Reshaping a nanobody against a helical DUF2605 protein

A lone aspartate stands out among the leucines and aromatic side chains on one helical face of the target, a DUF2605 domain-containing protein from Cuspidothrix issatschenkoi. The binder is a 116-residue nanobody modelled against that face. Every structure and binding effect described here is computed, and none is measured.

Target sequence: MENSNLSNAQLLKVVLEPLLEDFQYWFDHYEQILENEKIQFMSENEQFDLMQRVKTAKNQLITAKMLFAATNEQAGIDMTTVTSWHQLVTECWSVGMRLGLSKESSSI

Starting nanobody: EVQLVESGGGLVQAGGSLRLSCAASGSISGVLQMGWYRQAPGKQRVVVASITSAGITLYSNSVKGRFTISRDNAKNTVYLQMNSLKPEDTAVYYCWLWPRRKPGYWGQGTQVTVSS

Predicted complex (target, then binder):
Amino acid sequence: MENSNLSNAQLLKVVLEPLLEDFQYWFDHYEQILENEKIQFMSENEQFDLMQRVKTAKNQLITAKMLFAATNEQAGIDMTTVTSWHQLVTECWSVGMRLGLSKESSSI
Amino acid sequence: EVQLVESGGGLVQAGGSLRLSCAASGSISGVLQMGWYRQAPGKQRVVVASITSAGITLYSNSVKGRFTISRDNAKNTVYLQMNSLKPEDTAVYYCWLWPRRKPGYWGQGTQVTVSS
């Protein structure tokens, strides 16, 4: 529900900024993992593909954040793109879980 | 950790309505985002709708105008009102929660079947 005391720009900032920051956090985290570790349950092609999709999503995120800032927080973000980021981060979380849930539970 | 239990699924004819509920075991007022994903047979799980801690809603294009997400913080419950249902909406619907800086997670899911 909209708060009648906030502008559309203020509402977009309150909603989108934390969401974009969390996407950035996870994509940065998993890019580092995928570049620096051999993931034994993935083929080299599977790992490379996921890494490239994460890098692509990071670039999309950077562009979206720049556009959001440049339009004084008036430009919306394409929901198809946000949906793809949700799907990708879920794939990353699944990989992280398989890598060593007991060893990673405290680091996340 | 907050536990999620979905309910309200079932069989309904096209054009009909259902209301899904997601009961959380703890406070939902401070989570980054809650929402609903769905997974049709043989498809990937995809986001349907979400609602932030500030109450702002987001919808996928396929459900915009037909589905409404809402929350009741006193009951720690998130709802999905689904109107004008189509056979394409047939899926298992999962309540989903995204805490800050922790992996998001789903409940067990509730089946929605829309017959033509």

Numbering runs sequentially along each chain and follows no antibody scheme. In the starting model, the binder's CDR1 loop meets the target's Pro18, Leu19 and Asp22, while CDR2 covers Leu11, Val15 and Met79. CDR3 spreads across the target's Asp22, Tyr25, Trp26, His86 and Trp93, and framework residues reach Thr83 through Thr90. Each round makes replacements in the parent sequence, meaning the best design so far, and is judged against it.

Round 1. According to the structural model, Gln33→Ala/Gly55→Lys/Pro103→Phe decreases binding. The variant has no reliable placement, so only the old contacts can guide us. The binder's Gln33 lies against the target's Leu19, Gly55 makes a backbone hydrogen bond with its Met1, and Pro103 rests on its Trp26 and Trp93. Phenylalanine might suit those rings chemically, but it needs more room and gives up proline's rigidity.

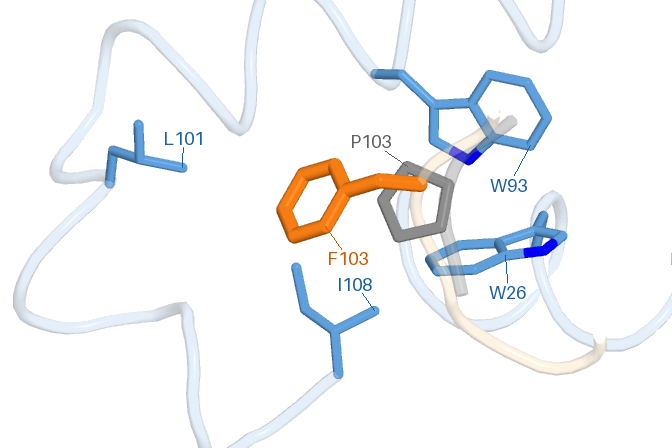
Pro103→Phe laid onto the earlier pose near the target's Trp26 and Trp93, with the old side chain gray, the new one orange and target residues blue. Each close-up shows one of several predicted models, with close polar atoms joined by dashes; the text follows the consensus of the predictions, so the two can differ.

Round 2. Predicted affinity for Leu32→Ala/Gln33→Gly: compromised. In the parent sequence, these CDR1 side chains cover the target's Pro18, Leu19 and Asp22. Trimming both probably leaves that patch poorly covered, although the new complex is too uncertain to confirm it.

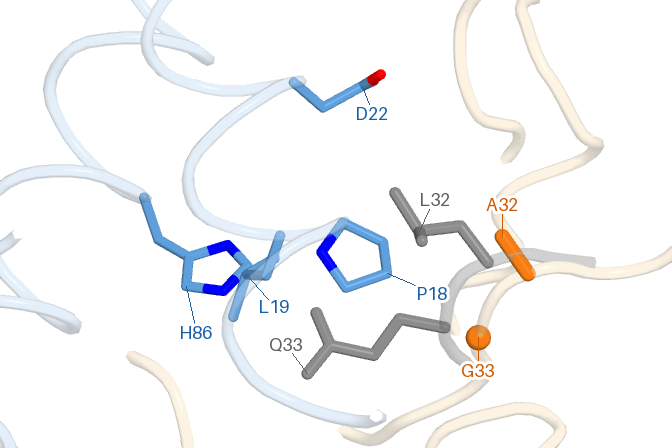
Leu32→Ala/Gln33→Gly laid onto the earlier pose beside the target's Pro18, Leu19 and Asp22.

Round 3. Introduced into the parent sequence, Gly55→Ser/Tyr59→Phe/Arg101→Gly produces a predicted loss in binding. The binder's Arg101 normally holds the target's Asp22 through a salt bridge and a backbone hydrogen bond, while leaning on its Tyr25. Glycine has no side chain for either the bridge or the ring, making it a likelier cause than the change at Tyr59, which only grazes the target's Met79. No dependable pose emerges.

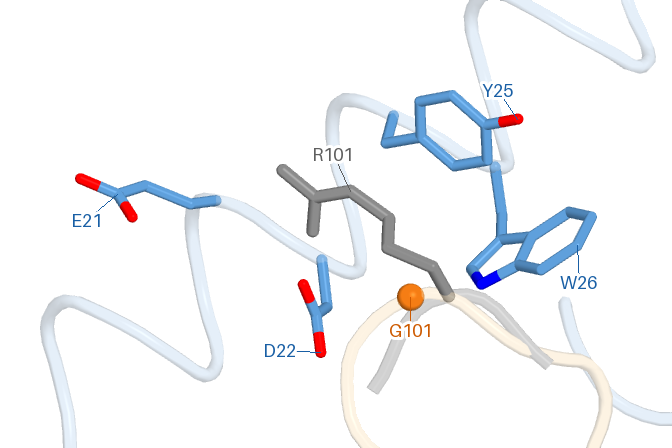
Arg101→Gly with the target's Glu21, Asp22, Tyr25 and Trp26.

Round 4. Leu32→Lys/Ile56→Leu/Gly104→Asp on the binder: computed binding sharply down. The model cannot settle on a complex. Lysine brings charge to a position beside the target's Pro18, leucine reshapes the contact with its Leu11 and Val15, and aspartate puts an acid near its Trp93. Burying charges against nonpolar surfaces is costly, which may explain the drop.

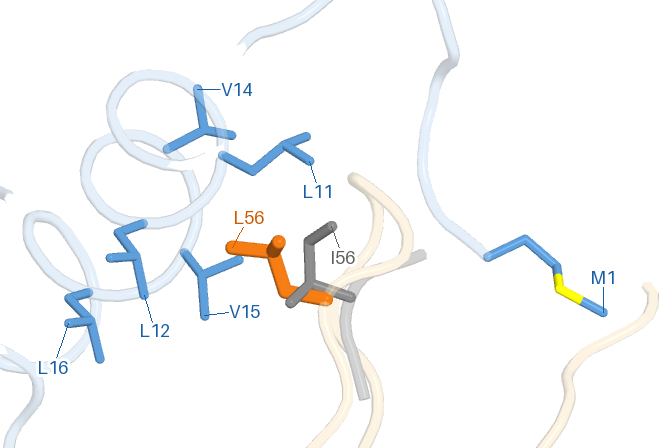
Ile56→Leu laid onto the earlier pose near the target's Leu11, Leu12 and Val15.

Round 5. One would expect the Gly55→Ser/Arg101→Glu variant to bind much more weakly than the parent sequence. Glutamate puts a negative charge where arginine pairs with the target's Asp22, close to its Glu21. Repulsion is a reasonable inference, especially as round 3 shares Ser55 and falls less far. The variant's own pose is unreliable.

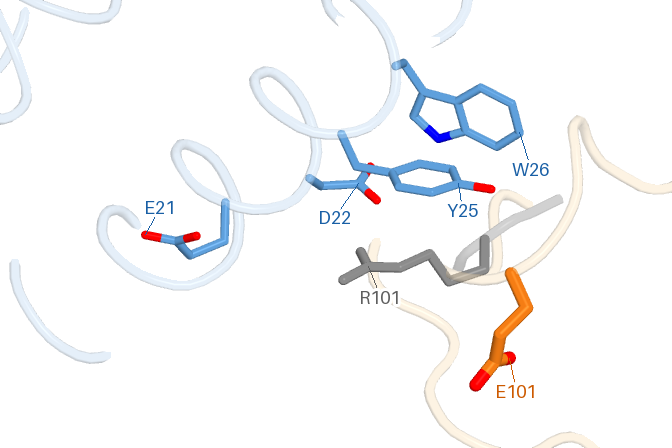
Arg101→Glu with the target's Glu21, Asp22 and Tyr25.

Round 6. In the model, Leu32→Met/Ile56→Trp/Arg101→Asn greatly decreases binding. Methionine keeps position 32 nonpolar, but tryptophan adds considerable bulk at the target's Leu11 and Val15, and neutral asparagine cannot make a salt bridge to its Asp22. Without a trustworthy complex, these effects cannot be separated.

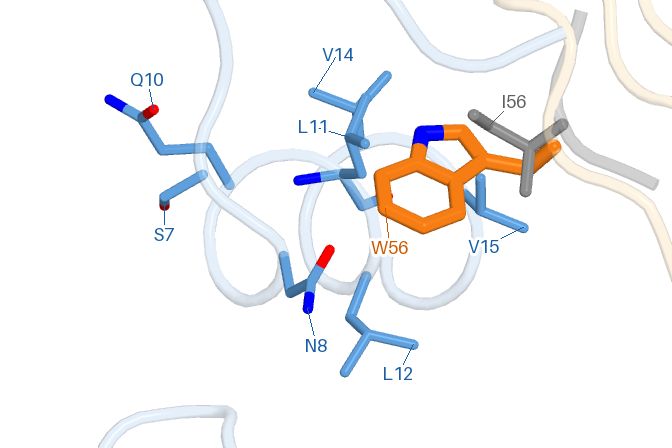
Ile56→Trp laid onto the earlier pose near the target's Leu11, Val14 and Val15.

Round 7. Predicted affinity for Ser53→Pro/Pro99→Gln: improved. Position 53 has no consistent target contact before or after, and position 99 merely brushes the target's Asp22 in both. The binder even loses Trp96's contact with the target's Trp93 and Arg100's salt bridge to its Asp22. Contacts therefore do not explain the gain, though adding a proline to CDR2 and removing one from CDR3 could alter loop shape. Both replacements enter the parent sequence.

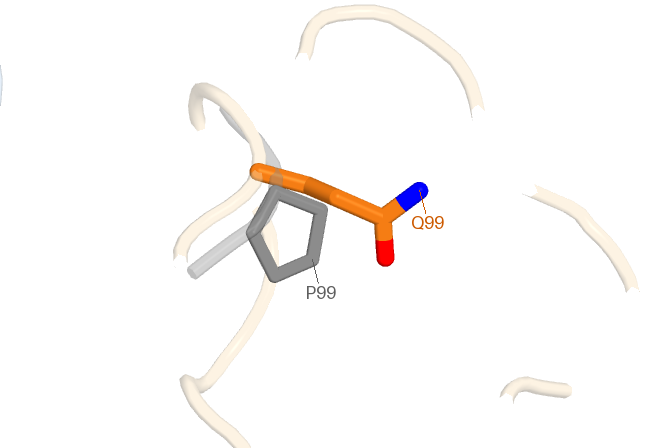
Pro99→Gln, with no target residue near enough to be drawn.

Round 8. Introduced into this new parent sequence, Ile56→Val/Leu58→Phe produces a predicted gain in binding. The smaller valine still meets the target's Val15, while phenylalanine keeps leucine's contact with the target's Met79 and also reaches Val15. A broad ring seems well suited to spanning these nonpolar residues, though the credit belongs to the pair. Elsewhere, the binder's Tyr37 gains a hydrogen bond to the target's Thr90, and Leu32 slips off the target's Leu19. Both replacements are carried forward.

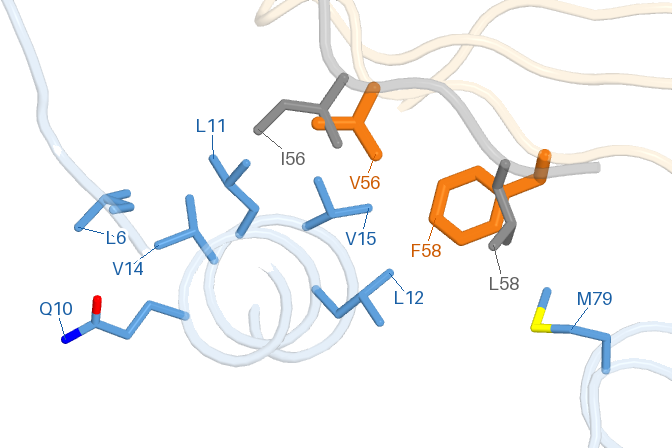
Leu58→Phe/Ile56→Val with the target's Leu11, Leu12, Val15 and Met79.

Round 9. Leu32→Asp/Arg101→His on the binder: modelled binding far below the parent sequence. Both original side chains touch the target's Asp22. Aspartate would set a like charge beside it, while histidine is shorter than arginine and mostly neutral. This probably turns attraction into repulsion, but the model offers no credible pose to inspect.

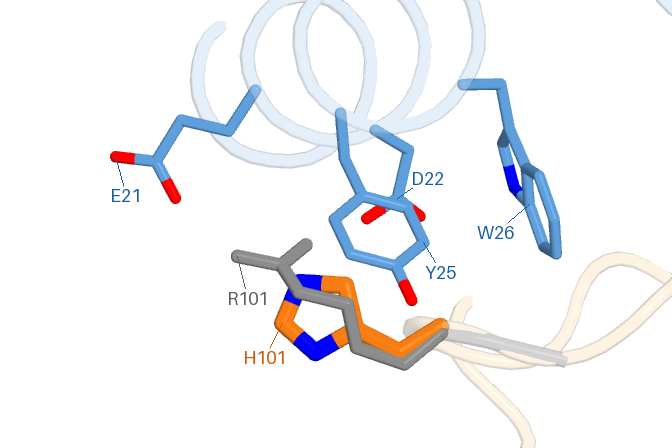
Arg101→His with the target's Glu21, Asp22 and Tyr25.

Round 10. One would expect the Val56→Ile/Arg101→Asn variant to bind more weakly. Isoleucine meets the target's Val15 just as valine does. Asparagine preserves the backbone bond to the target's Asp22 and the contact with its Tyr25, but exchanges the salt bridge for a neutral hydrogen bond. That exchange is the visible difference, and suggests that charge matters here.

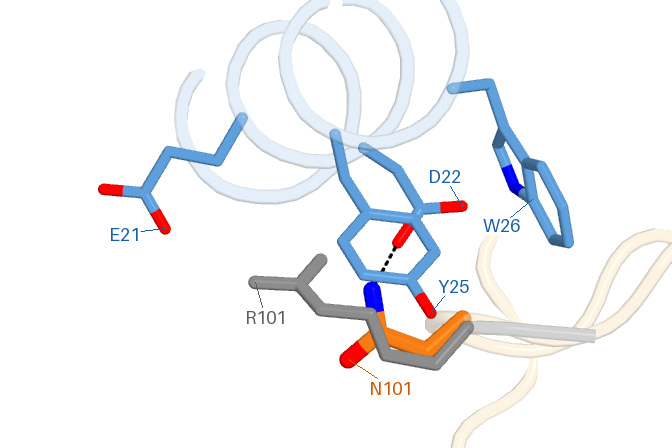
Arg101→Asn with the target's Asp22, Tyr25 and Trp26.

Round 11. According to the structural model, Trp96→Leu/Arg101→Gly/Gly104→Ala decreases binding by a wide margin. Leu96 abandons the target's His86 and only skims its Trp93, and Gly101 keeps just the backbone bond to its Asp22. Ala104 sits more closely against that tryptophan than glycine does, but this apparently cannot offset the removal of two large CDR3 side chains.

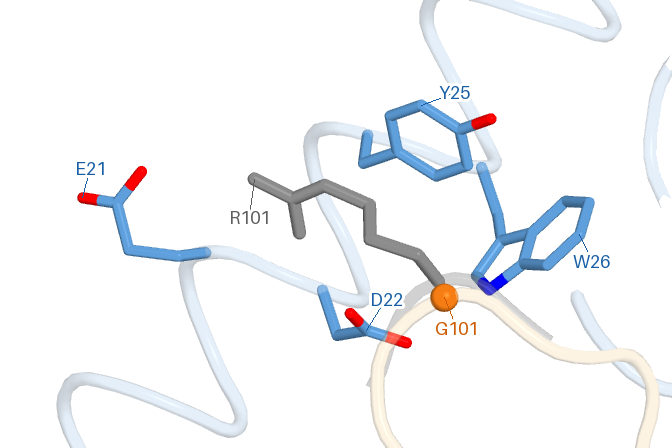
Arg101→Gly with the target's Glu21, Asp22, Tyr25 and Trp26.

Round 12. Predicted affinity for Thr52→Leu/Phe58→Leu/Arg101→Gly: compromised. Leu52 maintains threonine's contact with the target's Val15, whereas Leu58 lets go of that valine and keeps only the target's Met79. Gly101 again forfeits the salt bridge and the target's Tyr25. The binder's Leu32 and Pro53 pick up the target's Leu19 and Val15 respectively, but the losses seem to weigh more.

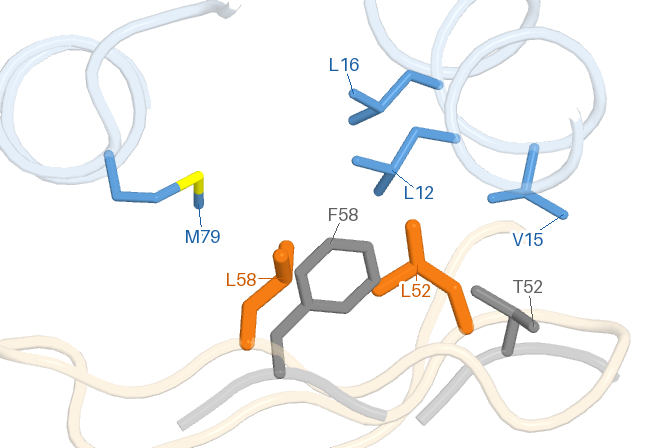
Phe58→Leu/Thr52→Leu with the target's Leu12, Val15, Leu16 and Met79.

Round 13. Introduced into the parent sequence, Arg101→Tyr/Gly104→Ala produces a computed loss in binding. Tyrosine lies against the target's Asp22 and Tyr25 without supplying a charge, and alanine meets its Trp93. The binder's Arg100 now reaches the target's Pro18 and forms salt bridges to its Glu21 and Asp22, while Trp98 loses a hydrogen bond to that aspartate. A neighbouring arginine does not appear to rescue the variant.

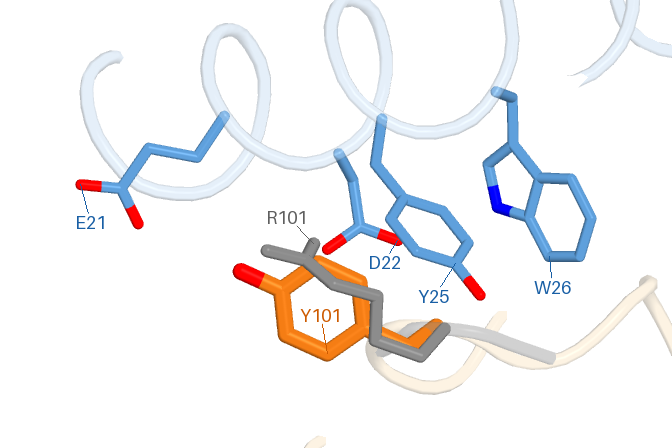
Arg101→Tyr with the target's Glu21, Asp22 and Tyr25.

Round 14. Arg101→Lys/Lys102→Asn on the binder: predicted binding steeply down. Lysine reproduces arginine's contacts, including the salt bridge to the target's Asp22, and position 102 remains peripheral. Farther away, the binder's Val56 leaves the target's Val15, and Trp98 leaves its Trp93. The local contacts do not account for so large a drop, but a salt bridge at position 101 is evidently no guarantee.

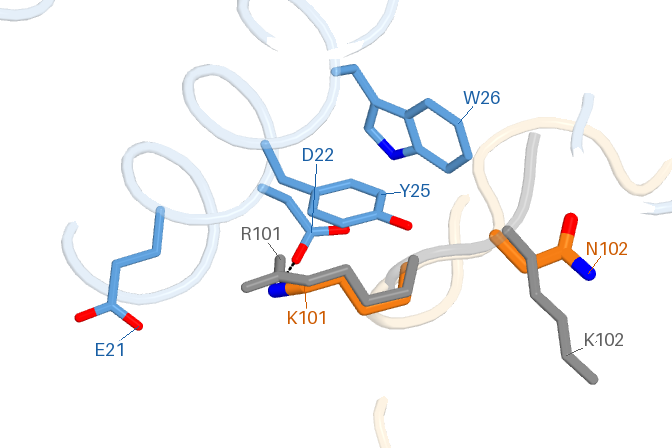
Arg101→Lys/Lys102→Asn with the target's Asp22, Tyr25 and Trp26.

Round 15. One would expect the Gln33→Val/Gly104→Trp variant to bind far more weakly. Valine places a branched side chain where glutamine meets the target's Leu19. Tryptophan puts the largest side chain where glycine just reaches the target's Trp93. Crowding or a distorted CDR3 is plausible, though no pose is secure enough to show either.

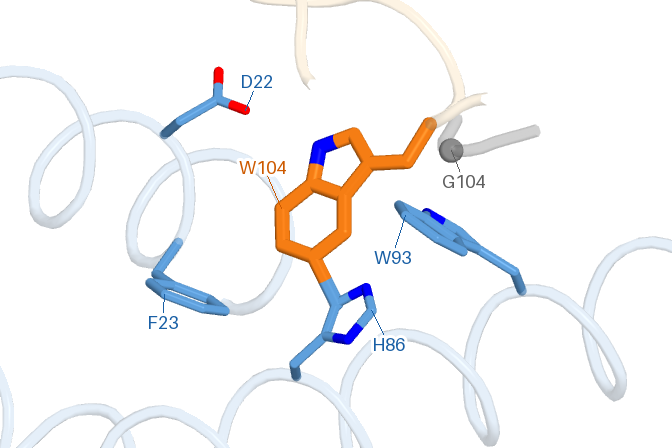
Gly104→Trp with the target's Phe23, His86 and Trp93.

Round 16. According to the structural model, Gln33→Ala/Thr52→Leu/Trp98→Tyr increases binding. Ala33 withdraws from the target's Leu19, which the binder's Leu32 now covers. Leu52 extends from the target's Val15 to its Leu16, and Pro53 also meets that valine. Tyr98 keeps tryptophan's contacts with the target's Leu19, Asp22, Phe23, His86 and Trp93, including the hydrogen bond to Asp22. Fuller nonpolar coverage may explain the gain. All three are carried forward, even though Ala33 and Leu52 appear in the weaker variants of rounds 1 and 12: a group's result is no verdict on each member.

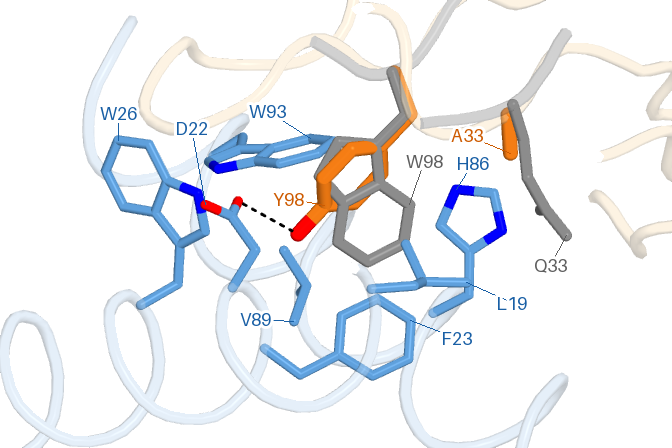
Trp98→Tyr/Gln33→Ala with the target's Leu19, Asp22, Phe23, His86 and Trp93.

Round 17. Predicted affinity for Ala54→Leu/Phe58→Leu/Gly104→Asn: severely compromised. The binder shifts on the target. Position 58 leaves the target's Leu12, Leu16 and Met79 for its Gln87 and Thr90, and the binder's Tyr98 loses the target's Leu19, Phe23 and His86. Leu54 meets the target's Val15, and Asn104 reaches its Trp26 and the backbone of its Lys103. These new contacts seem a poor trade for the nonpolar ones surrendered.

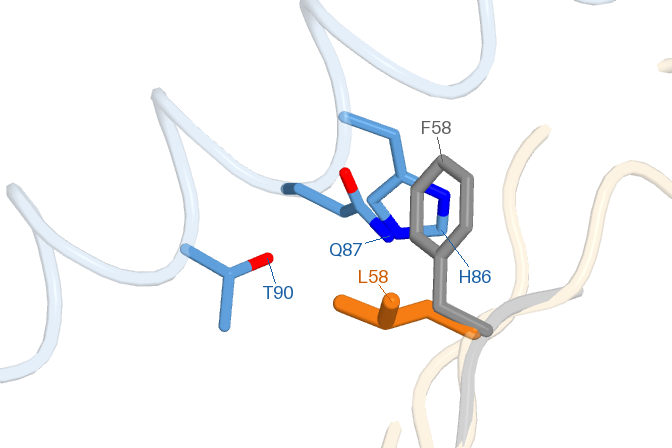
Phe58→Leu near the target's His86, Gln87 and Thr90, with the old binder laid onto the new pose.

Round 18. Introduced into the parent sequence, Ala54→Leu/Gly104→Asn produces a large predicted loss in binding. The pose moves even with Phe58 retained, so this pair is enough to cause such a drop. Leu54 again meets the target's Val15, and Asn104 bonds to the backbone of its Lys103. The binder's Leu32, Val47 and Pro53 lose the target's Pro18, Thr83 and Val15 respectively. One or both of these small positions probably lacks room for a larger residue.

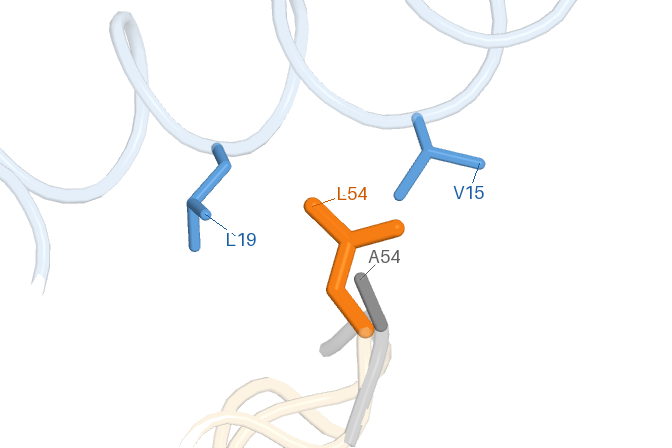
Ala54→Leu near the target's Val15 and Leu19, with the old binder laid onto the new pose.

Round 19. Gln99→Arg/Arg101→Lys on the binder: computed binding far down. In a shifted pose, Arg99 only grazes the target's Trp26, and Lys101 keeps its Tyr25 but loses both bonds to its Asp22. The binder's Arg100 takes up the salt bridge, while Tyr98 leaves the target's Leu19 and Phe23. As in round 14, retaining positive charge does not seem sufficient.

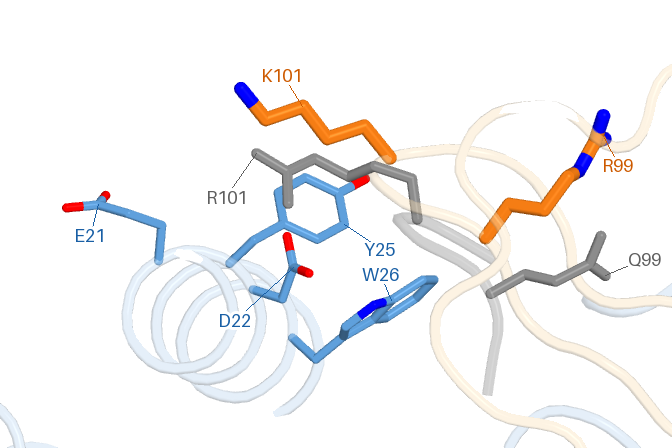
Arg101→Lys/Gln99→Arg with the target's Asp22, Tyr25 and Trp26.

The best design overall comes from round 16 and carries Gln33→Ala/Thr52→Leu/Ser53→Pro/Ile56→Val/Leu58→Phe/Trp98→Tyr/Pro99→Gln. It is predicted to bind far better than the starting nanobody, with moderate confidence in the modelled interface.

Final nanobody: EVQLVESGGGLVQAGGSLRLSCAASGSISGVLAMGWYRQAPGKQRVVVASILPAGVTFYSNSVKGRFTISRDNAKNTVYLQMNSLKPEDTAVYYCWLYQRRKPGYWGQGTQVTVSS

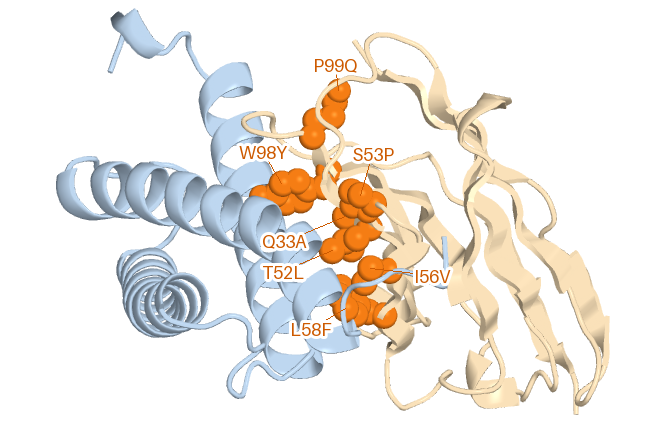
The whole final complex, with the target pale blue, the binder pale orange and side chains that differ from the start as orange spheres.

Since every replacement is tested in company, the lessons for individual positions are inferences. Around the target's Asp22, the predictions favor arginine at binder position 101, where it combines a salt bridge, a backbone hydrogen bond and contact with the target's Tyr25. They also favor Leu32 over the target's Pro18 and Leu19, and an aromatic hydrogen-bond donor such as Tyr98 between its Asp22, Phe23, His86 and Trp93.

The target's patch of Leu11, Leu12, Val15, Leu16 and Met79 is best served in the models by a nonpolar CDR2, with Leu52, Pro53, a compact Val56 and the ring of Phe58. The binder's Trp96 covers the target's His86, and Pro103 rests on its Trp26 and Trp93. Framework residues complete the surface: Val47 meets the target's Thr83 and Gln87, Tyr37 hydrogen-bonds to its Thr90, and Trp106 lies against its Thr90 and Met97.

The predictions argue against acidic side chains facing the target's Asp22, against replacing the binder's Leu32 or Arg101 (even the latter with lysine), and against enlarging its Ala54, Gly55 or Gly104. They favor fuller nonpolar coverage through CDR2, with the arginine and the aromatic centre of CDR3 held in place.